# Reshaping a minibinder against a sensor histidine kinase

The target is a sensor histidine kinase from Corynebacterium, possibly a single domain of it.

Target sequence: TPRRTLPEQVRALAQSAQDRQRALGEPLEVQVNVVDVVGPAAEVVERVVREGLSNVVRHAHASKAVVTVDKLGDTVTVDVFDNGRGMSGKEGFGLRGLRARVEEAGGELSVEGNVLAATLPIQRKEAP

Starting binder: MDHREMIRILQEYFRELKKAKSDEEAEAIMEEMKKELEELGFDERIVDRYAYTLYFLVPSDEQ

Structure prediction before any mutation:
């Protein structure tokens, strides 16, 4: 939706994941810790969160997850951490596409066991 | 600062917290984690955030 801020988008994604898992009888509690991010990085962050929560609901068998978006200097960090069984080490089509998008934005995507994480520059170089 | 290295450290301590046999042991593990993150240069706000993350993720009292 065009007028939602990044924190609103992330909270909506978390609520959707929780609602989906509750309907399946496999309740998932998602905690959200998100600072606002504006500009091009915000769109990539939303994609990382969406993919991370999708992996939690499809593969992790987790009861809890935490989404964190923060700023460290001129870098945005985003991670989705769950208490499930973790990734098996094989990237699906969603993760490969996401990695390409993150790298095109100047960032890095990593999958570390129970965590999907990315870093992105806050601003792109402006043309003079 | 190295977010990827922080994530690896968090996962190492997550695994240790899951093995903790008492609240005292869990508290000691958490304090070691906070110290290590501070040594990497993360400020108190960020360290506290991720301490809460691990605390939330680890099942309590039923180890």
């Amino acid at each position: 939706t065009p007028r939602r801020t990044l924190p609103e988008q992330v909270r909506a994604l978390a609520q959707s994941a929780q609602d989906r898992q509750r309907a399946l009888g496999e309740p998932l509690e998602v905690q959200v810790n998100v600072v606002d991010v504006v500009g091009p990085a915000a769109e990539v962050v939303e994609r990382v969160v969406r993919e991370g929560l999708s992996n939690v609901v499809r593969h992790a068998h987790a009861s809890k997850a935490v989404v964190t978006v923060d700023k460290l200097g001129d870098t945005v960090t985003v991670d989705v951490f769950d208490n499930g069984r973790g990734m098996s080490g094989k990237e699906g089509f969603g993760l490969r596409g996401l990695r390409a998008r993150v790298e095109e934005a100047g960032g890095e995507l990593s999958v570390e066991g129970n965590v999907l994480a990315a870093t992105l520059p806050i601003q792109r170089k402006e043309a003079p | 600062m190295d977010h990827r290295e922080m994530i690896r450290i968090l996962q190492e301590y997550f695994r240790e917290l899951k093995k903790a046999k008492s609240d005292e042991e869990a508290e000691a593990i958490m304090e070691e984690m906070k110290k290590e993150l501070e040594e990497l240069g993360f400020d108190e706000r960020i360290v506290d955030r991720y301490a809460y993350t691990l605390y939330f993720l680890v099942p309590s009292d039923e180890q």

Every structure and outcome here is a computed prediction, with no experiment to confirm it.

## K18R

Q: K18, on the binder's first helix, has no steady contact with the target. Would K18R disrupt binding?

A: No, it is predicted to enhance binding. R18 hydrogen-bonds to the backbone of target N83 and G84, a loop that arginine's longer side chain may reach more easily. Binder I7 and Q11 also adjust their contacts, so the gain may have several sources. This mutant becomes the reference, the best design so far, on which replacements are made and judged.

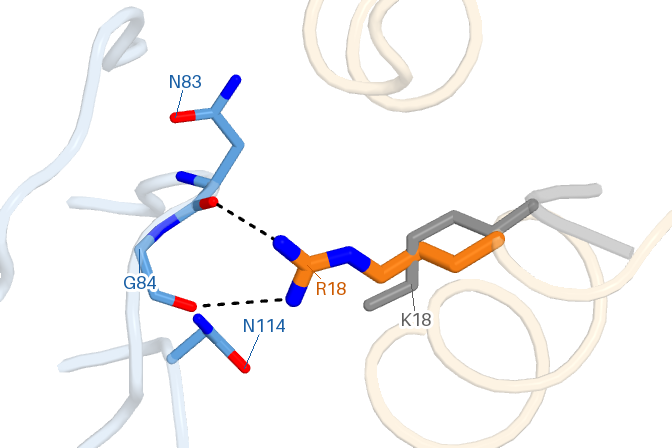
K18R near target N83, G84 and N114, with the old side chain gray, the new one orange and target residues blue. Dashes in these pictures mark polar contacts in a single prediction; the text follows the consensus of the predictions, so the two can differ.

## F14W+L57E

Q: Binder F14 rests on target F81, N83 and N114, while binder L57 lies against K64–V66 and F81–N83. With F14W+L57E, would the binder hold on more firmly?

A: No, far less firmly in the prediction, which cannot place the binder reliably. A charge beside the target's hydrophobic V66 and F81 could be costly, as could tryptophan's bulk, but the pair does not separate these effects.

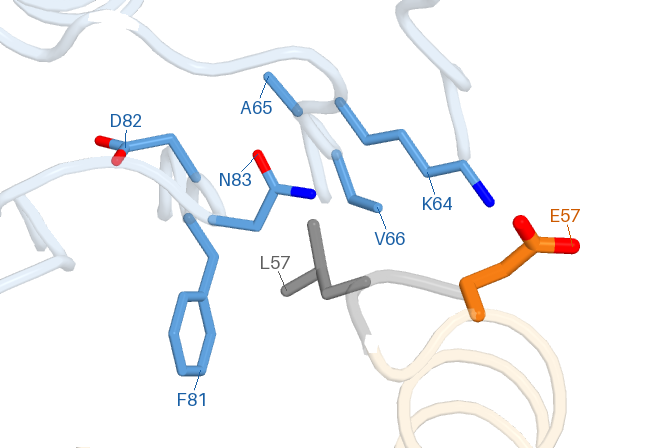
L57E, overlaid on the earlier pose, with target K64–V66 and F81–N83.

## F14I

Q: What should we expect from F14I, which removes the binder's ring from target F81, N83 and N114?

A: Binding is likely impaired relative to the reference. I14 touches only F81, suggesting that a shorter, branched side chain cannot span both the target's strand and its loops.

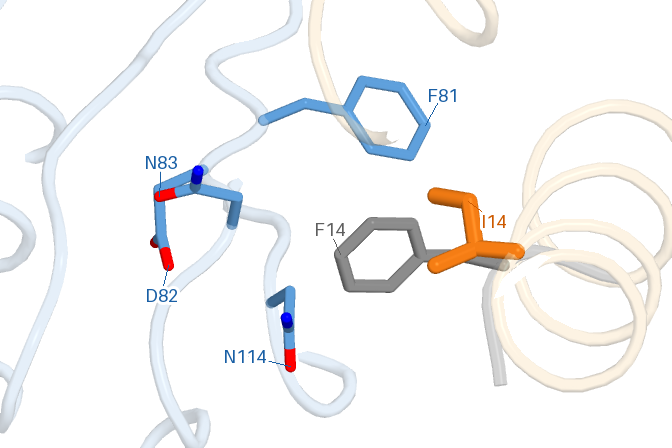
F14I with target F81, D82, N83 and N114.

## Y50A

Q: Y50, on the binder's third helix, leans on target T68 and D79 and hydrogen-bonds to D79. Does the Y50A mutant bind more tightly?

A: No, predicted binding is weaker. A50 makes no lasting contact, and binder R49 shifts from target N33 to T68 and D70. That shift apparently cannot make up for the missing ring and hydroxyl.

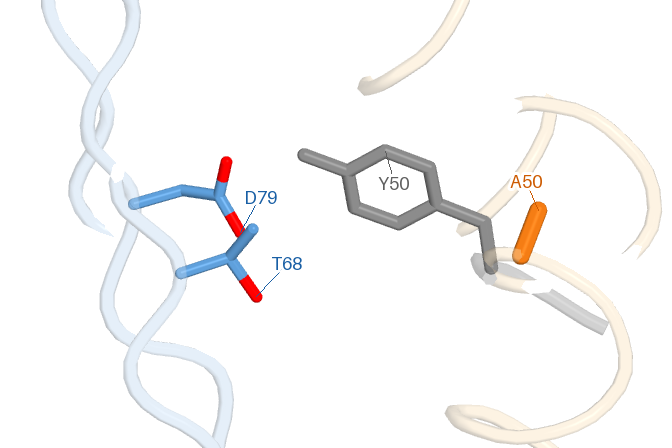
Y50A with target T68 and D79.

## R18T+Y52K

Q: Binder R18 bonds to the backbone of target N83 and G84, and binder Y52 grazes target Q31. Would R18T+Y52K disrupt binding?

A: No, modelled binding looks undisturbed, and the reference stays. Neither new residue keeps a steady target contact. The contacts do not explain why losing R18 is tolerated here, but its hydrogen bonds seem dispensable in this combination.

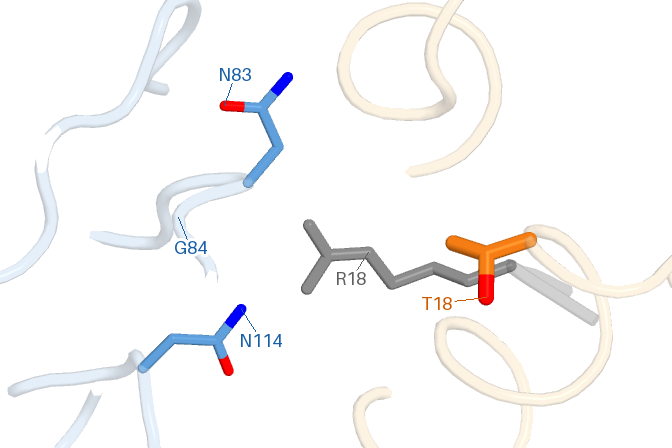
R18T with target N83, G84 and N114.

## H3I

Q: Binder H3, early in the first helix, sits on target T77 and T119 and hydrogen-bonds to D79. Would H3I give a firmer hold?

A: No, the predicted hold is much weaker. I3 keeps only T119, and binder I7 also loses touch with target D79. Isoleucine cannot donate a side-chain hydrogen bond, which probably leaves that carboxylate short of a partner.

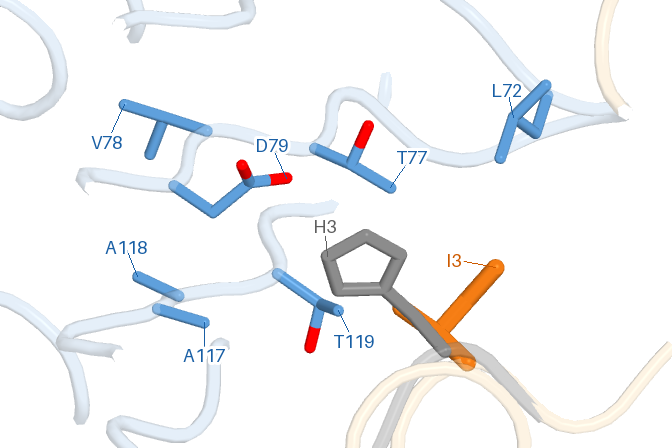
H3I with target T77, D79, T119 and their neighbours.

## E16R

Q: Binder E16, on the first helix, has no regular target partner. What is the expected outcome of E16R?

A: Binding is likely comparable to the reference. R16 finds no partner either, which may be why reversing the charge matters so little. It is not kept.

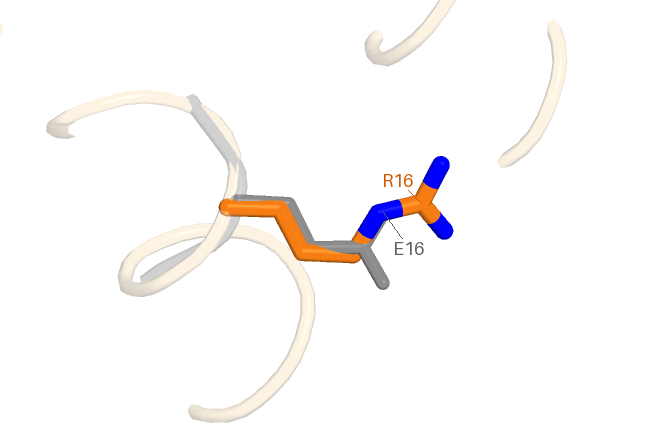
E16R, with no target residue close enough to draw.

## Y52R

Q: Binder Y52, on the third helix, only brushes target Q31. Does Y52R bind more tightly than the reference?

A: No, computed binding is essentially unchanged, and the mutant is set aside. R52 has no stable target contact, so the tyrosine's light touch seems to contribute little.

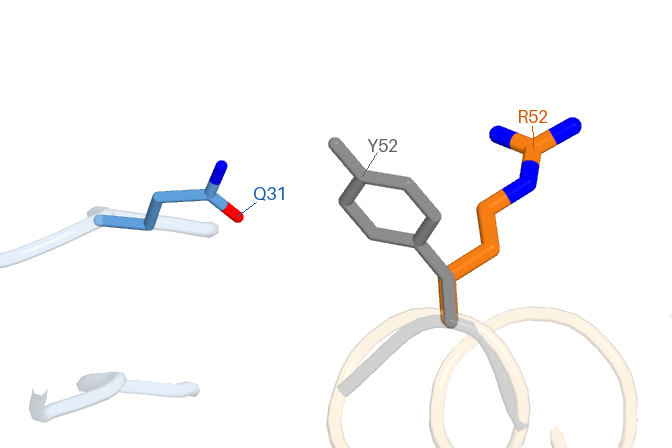
Y52R with target Q31.

## H3S

Q: Would H3S disrupt binding, given that the binder's histidine covers target T77 and T119 and bonds to D79?

A: Yes, predicted binding is severely disrupted. S3 scarcely reaches the threonines and makes no bond to D79. Together with H3I, this suggests that the position needs both reach and a hydrogen-bond donor.

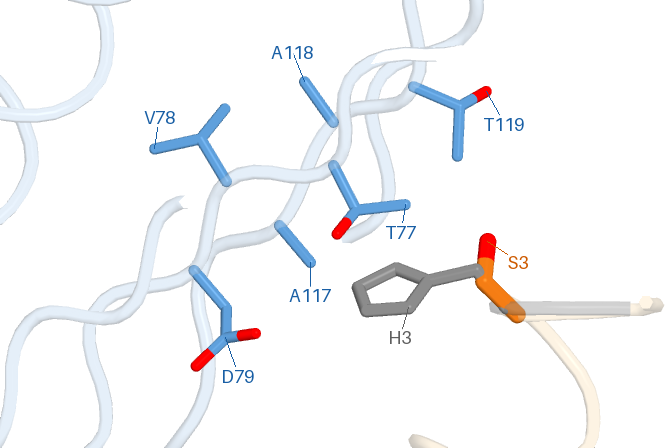
H3S with target T77–D79 and A117–T119.

## F14I+R49K

Q: Binder F14 spans target F81, N83 and N114, and binder R49 touches and hydrogen-bonds to target N33. Would a binder carrying F14I+R49K hold on more firmly?

A: No, it is expected to hold far less firmly. I14 again retains only F81, while K49 gives up N33 for a salt bridge with target D70. The drop exceeds that of F14I alone, so lysine probably adds harm in this setting despite the new charge pair.

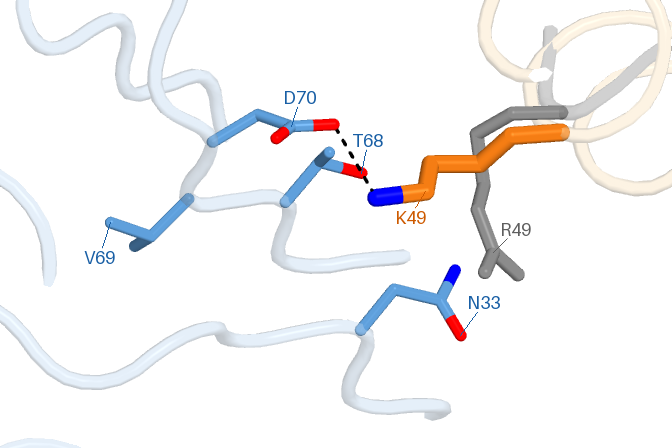
R49K with target N33, T68, V69 and D70.

## H3Y+Y52N

Q: Binder H3 engages target T77, D79 and T119, whereas binder Y52 skims target Q31. How should H3Y+Y52N compare with the reference?

A: Binding is likely improved, and this mutant becomes the reference. Y3 preserves histidine's contacts, including the D79 hydrogen bond, and adds packing against target A117 and a hydrogen bond to the V78 backbone. N52 has no steady partner. A longer ring bearing a donor plausibly suits these strands, although neither replacement is tested alone and the gain belongs to the pair.

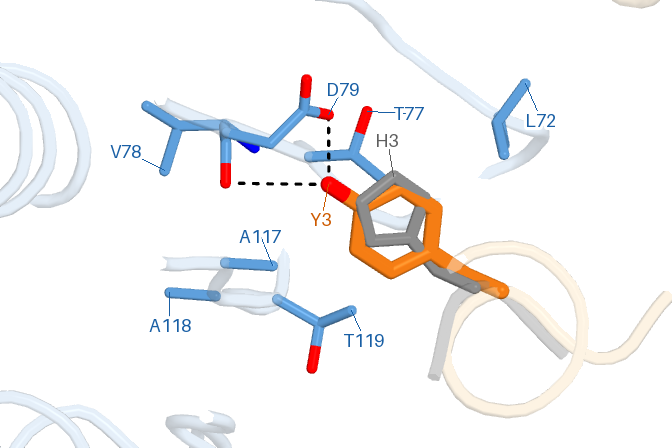
H3Y with target L72, T77–D79 and A117–T119.

## L10S+I46V

Q: Binder L10, on the first helix, just reaches target F81, and binder I46, on the third, presses against target L72. Does L10S+I46V bind more tightly?

A: No, modelled binding is far weaker. S10 still grazes F81, but V46 now hardly meets L72. Binder Y3 loses its bond to target V78, and binder I7 its contact with D79. Shrinking both hydrophobic side chains may loosen the helices' packing.

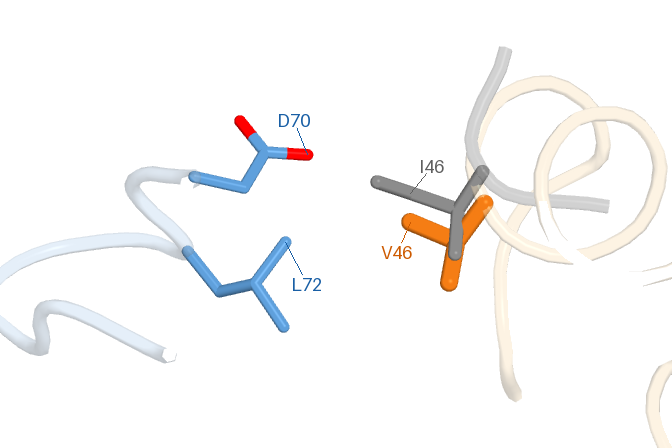
I46V with target D70 and L72.

## E38A+E44K

Q: Binder E38 and E44, on the second and third helices, make no sustained target contact. Would E38A+E44K disrupt binding?

A: No, binding looks undisturbed in the prediction. A38 and K44 also lack target partners, so charge here probably matters little. Neither is carried forward.

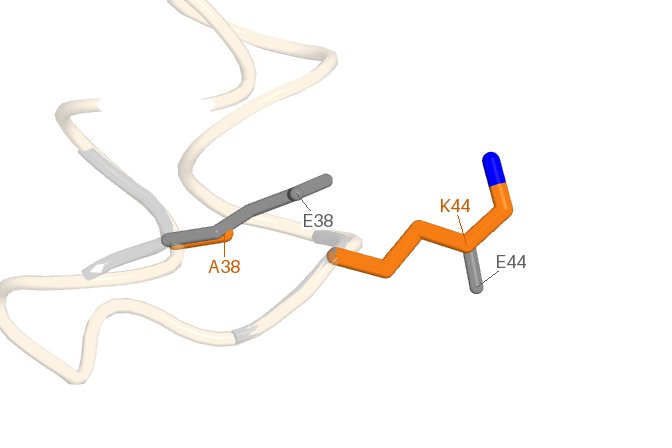
E38A+E44K, with no target residue near enough to show.

## P59M

Q: Binder P59 lies in the loop after the third helix, without a steady target contact. With P59M, would the binder hold on more firmly?

A: No, it is predicted to hold about as firmly, so proline stays. The M59 backbone hydrogen-bonds to target K64, but a bond from a possibly mobile tail may be worth little.

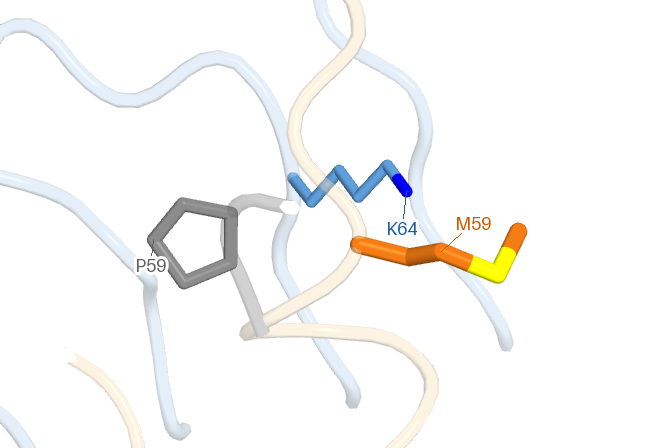
P59M beside target K64, with the old binder overlaid on the new pose.

## L10S+P59M

Q: Binder L10 lightly touches target F81, and binder P59 has no regular partner. What do we expect from L10S+P59M?

A: Binding is likely greatly impaired. S10 still brushes F81 and M59 bonds to target K64, but binder Y3 loses its contacts with target V78 and A117, and binder I7 loses D79. Because P59M alone is neutral, L10S is the probable cause. Leucine may brace the first helix from within the binder.

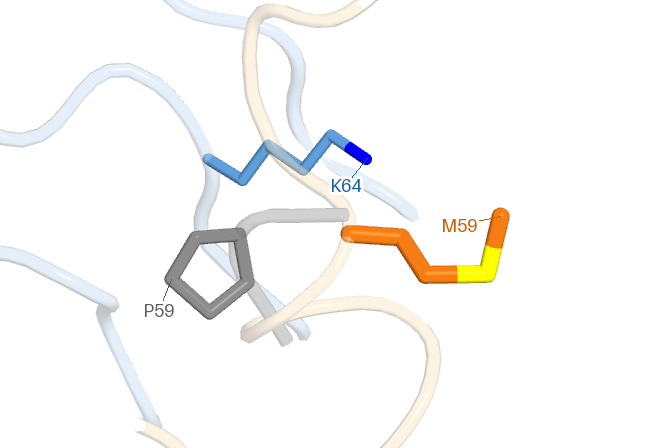
P59M and target K64, with the old binder superimposed on the double mutant's pose.

## R15Q+D43E

Q: Neither binder R15, on the first helix, nor binder D43, in a loop, steadily touches the target. Does R15Q+D43E bind more tightly?

A: No, expected binding is essentially unchanged, and the reference stands. Q15 gains a hydrogen bond to target N114, while E43 finds no partner. The new bond may simply replace one to water.

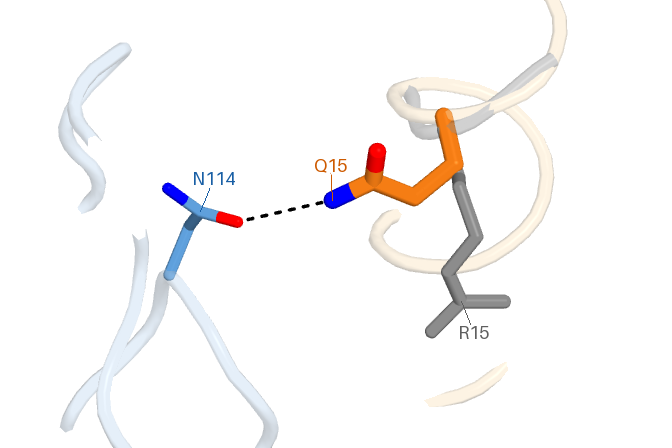
R15Q with target N114.

## The resulting binder and its interface

The best design overall carries H3Y+K18R+Y52N and is predicted to bind better than the start, with a confidently modelled interface.

Final binder: MDYREMIRILQEYFRELRKAKSDEEAEAIMEEMKKELEELGFDERIVDRYANTLYFLVPSDEQ

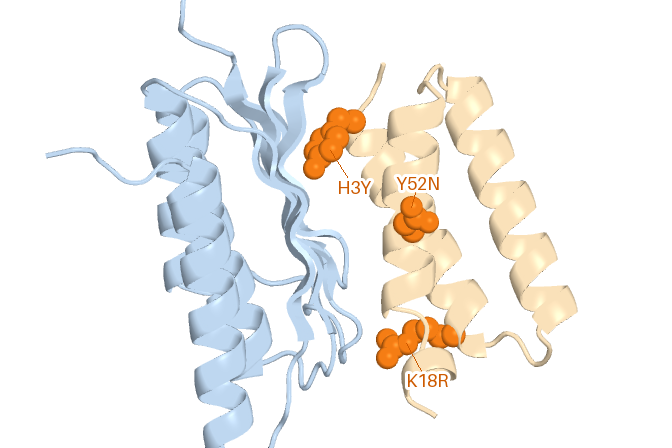
The whole final complex, with the target pale blue, the binder pale orange and the side chains changed by H3Y+K18R+Y52N as orange spheres.

The predictions favor a binder that lays its first and third helices across the target's strands around D79 and F81. Near target D79, they favor rings that can donate a hydrogen bond: tyrosine or histidine at binder position 3, and tyrosine at 50. Near target F81, they favor the binder's phenylalanine at 14 and leucine at 10, the latter probably as internal support. Arginine at binder position 18 helps, though it appears dispensable.

Binder I46 against target L72, R49 against N33, and L57 against V66 and F81 also look worth keeping, though that evidence comes only from paired replacements. Binder R4 and R45 form salt bridges with target E108 and D70, and binder I7, Q11 and F56 contribute broad contacts, all untested by replacement.

The replacements tried at binder positions 15, 16, 38, 43, 44, 52 and 59 are tolerated, and an extra hydrogen bond at 15 or 59 brings no evident gain. The predictions argue against small or purely hydrophobic residues at 3, against trimming 10, 14 or 50, and against combining a bulkier ring at 14 with a negative charge at 57.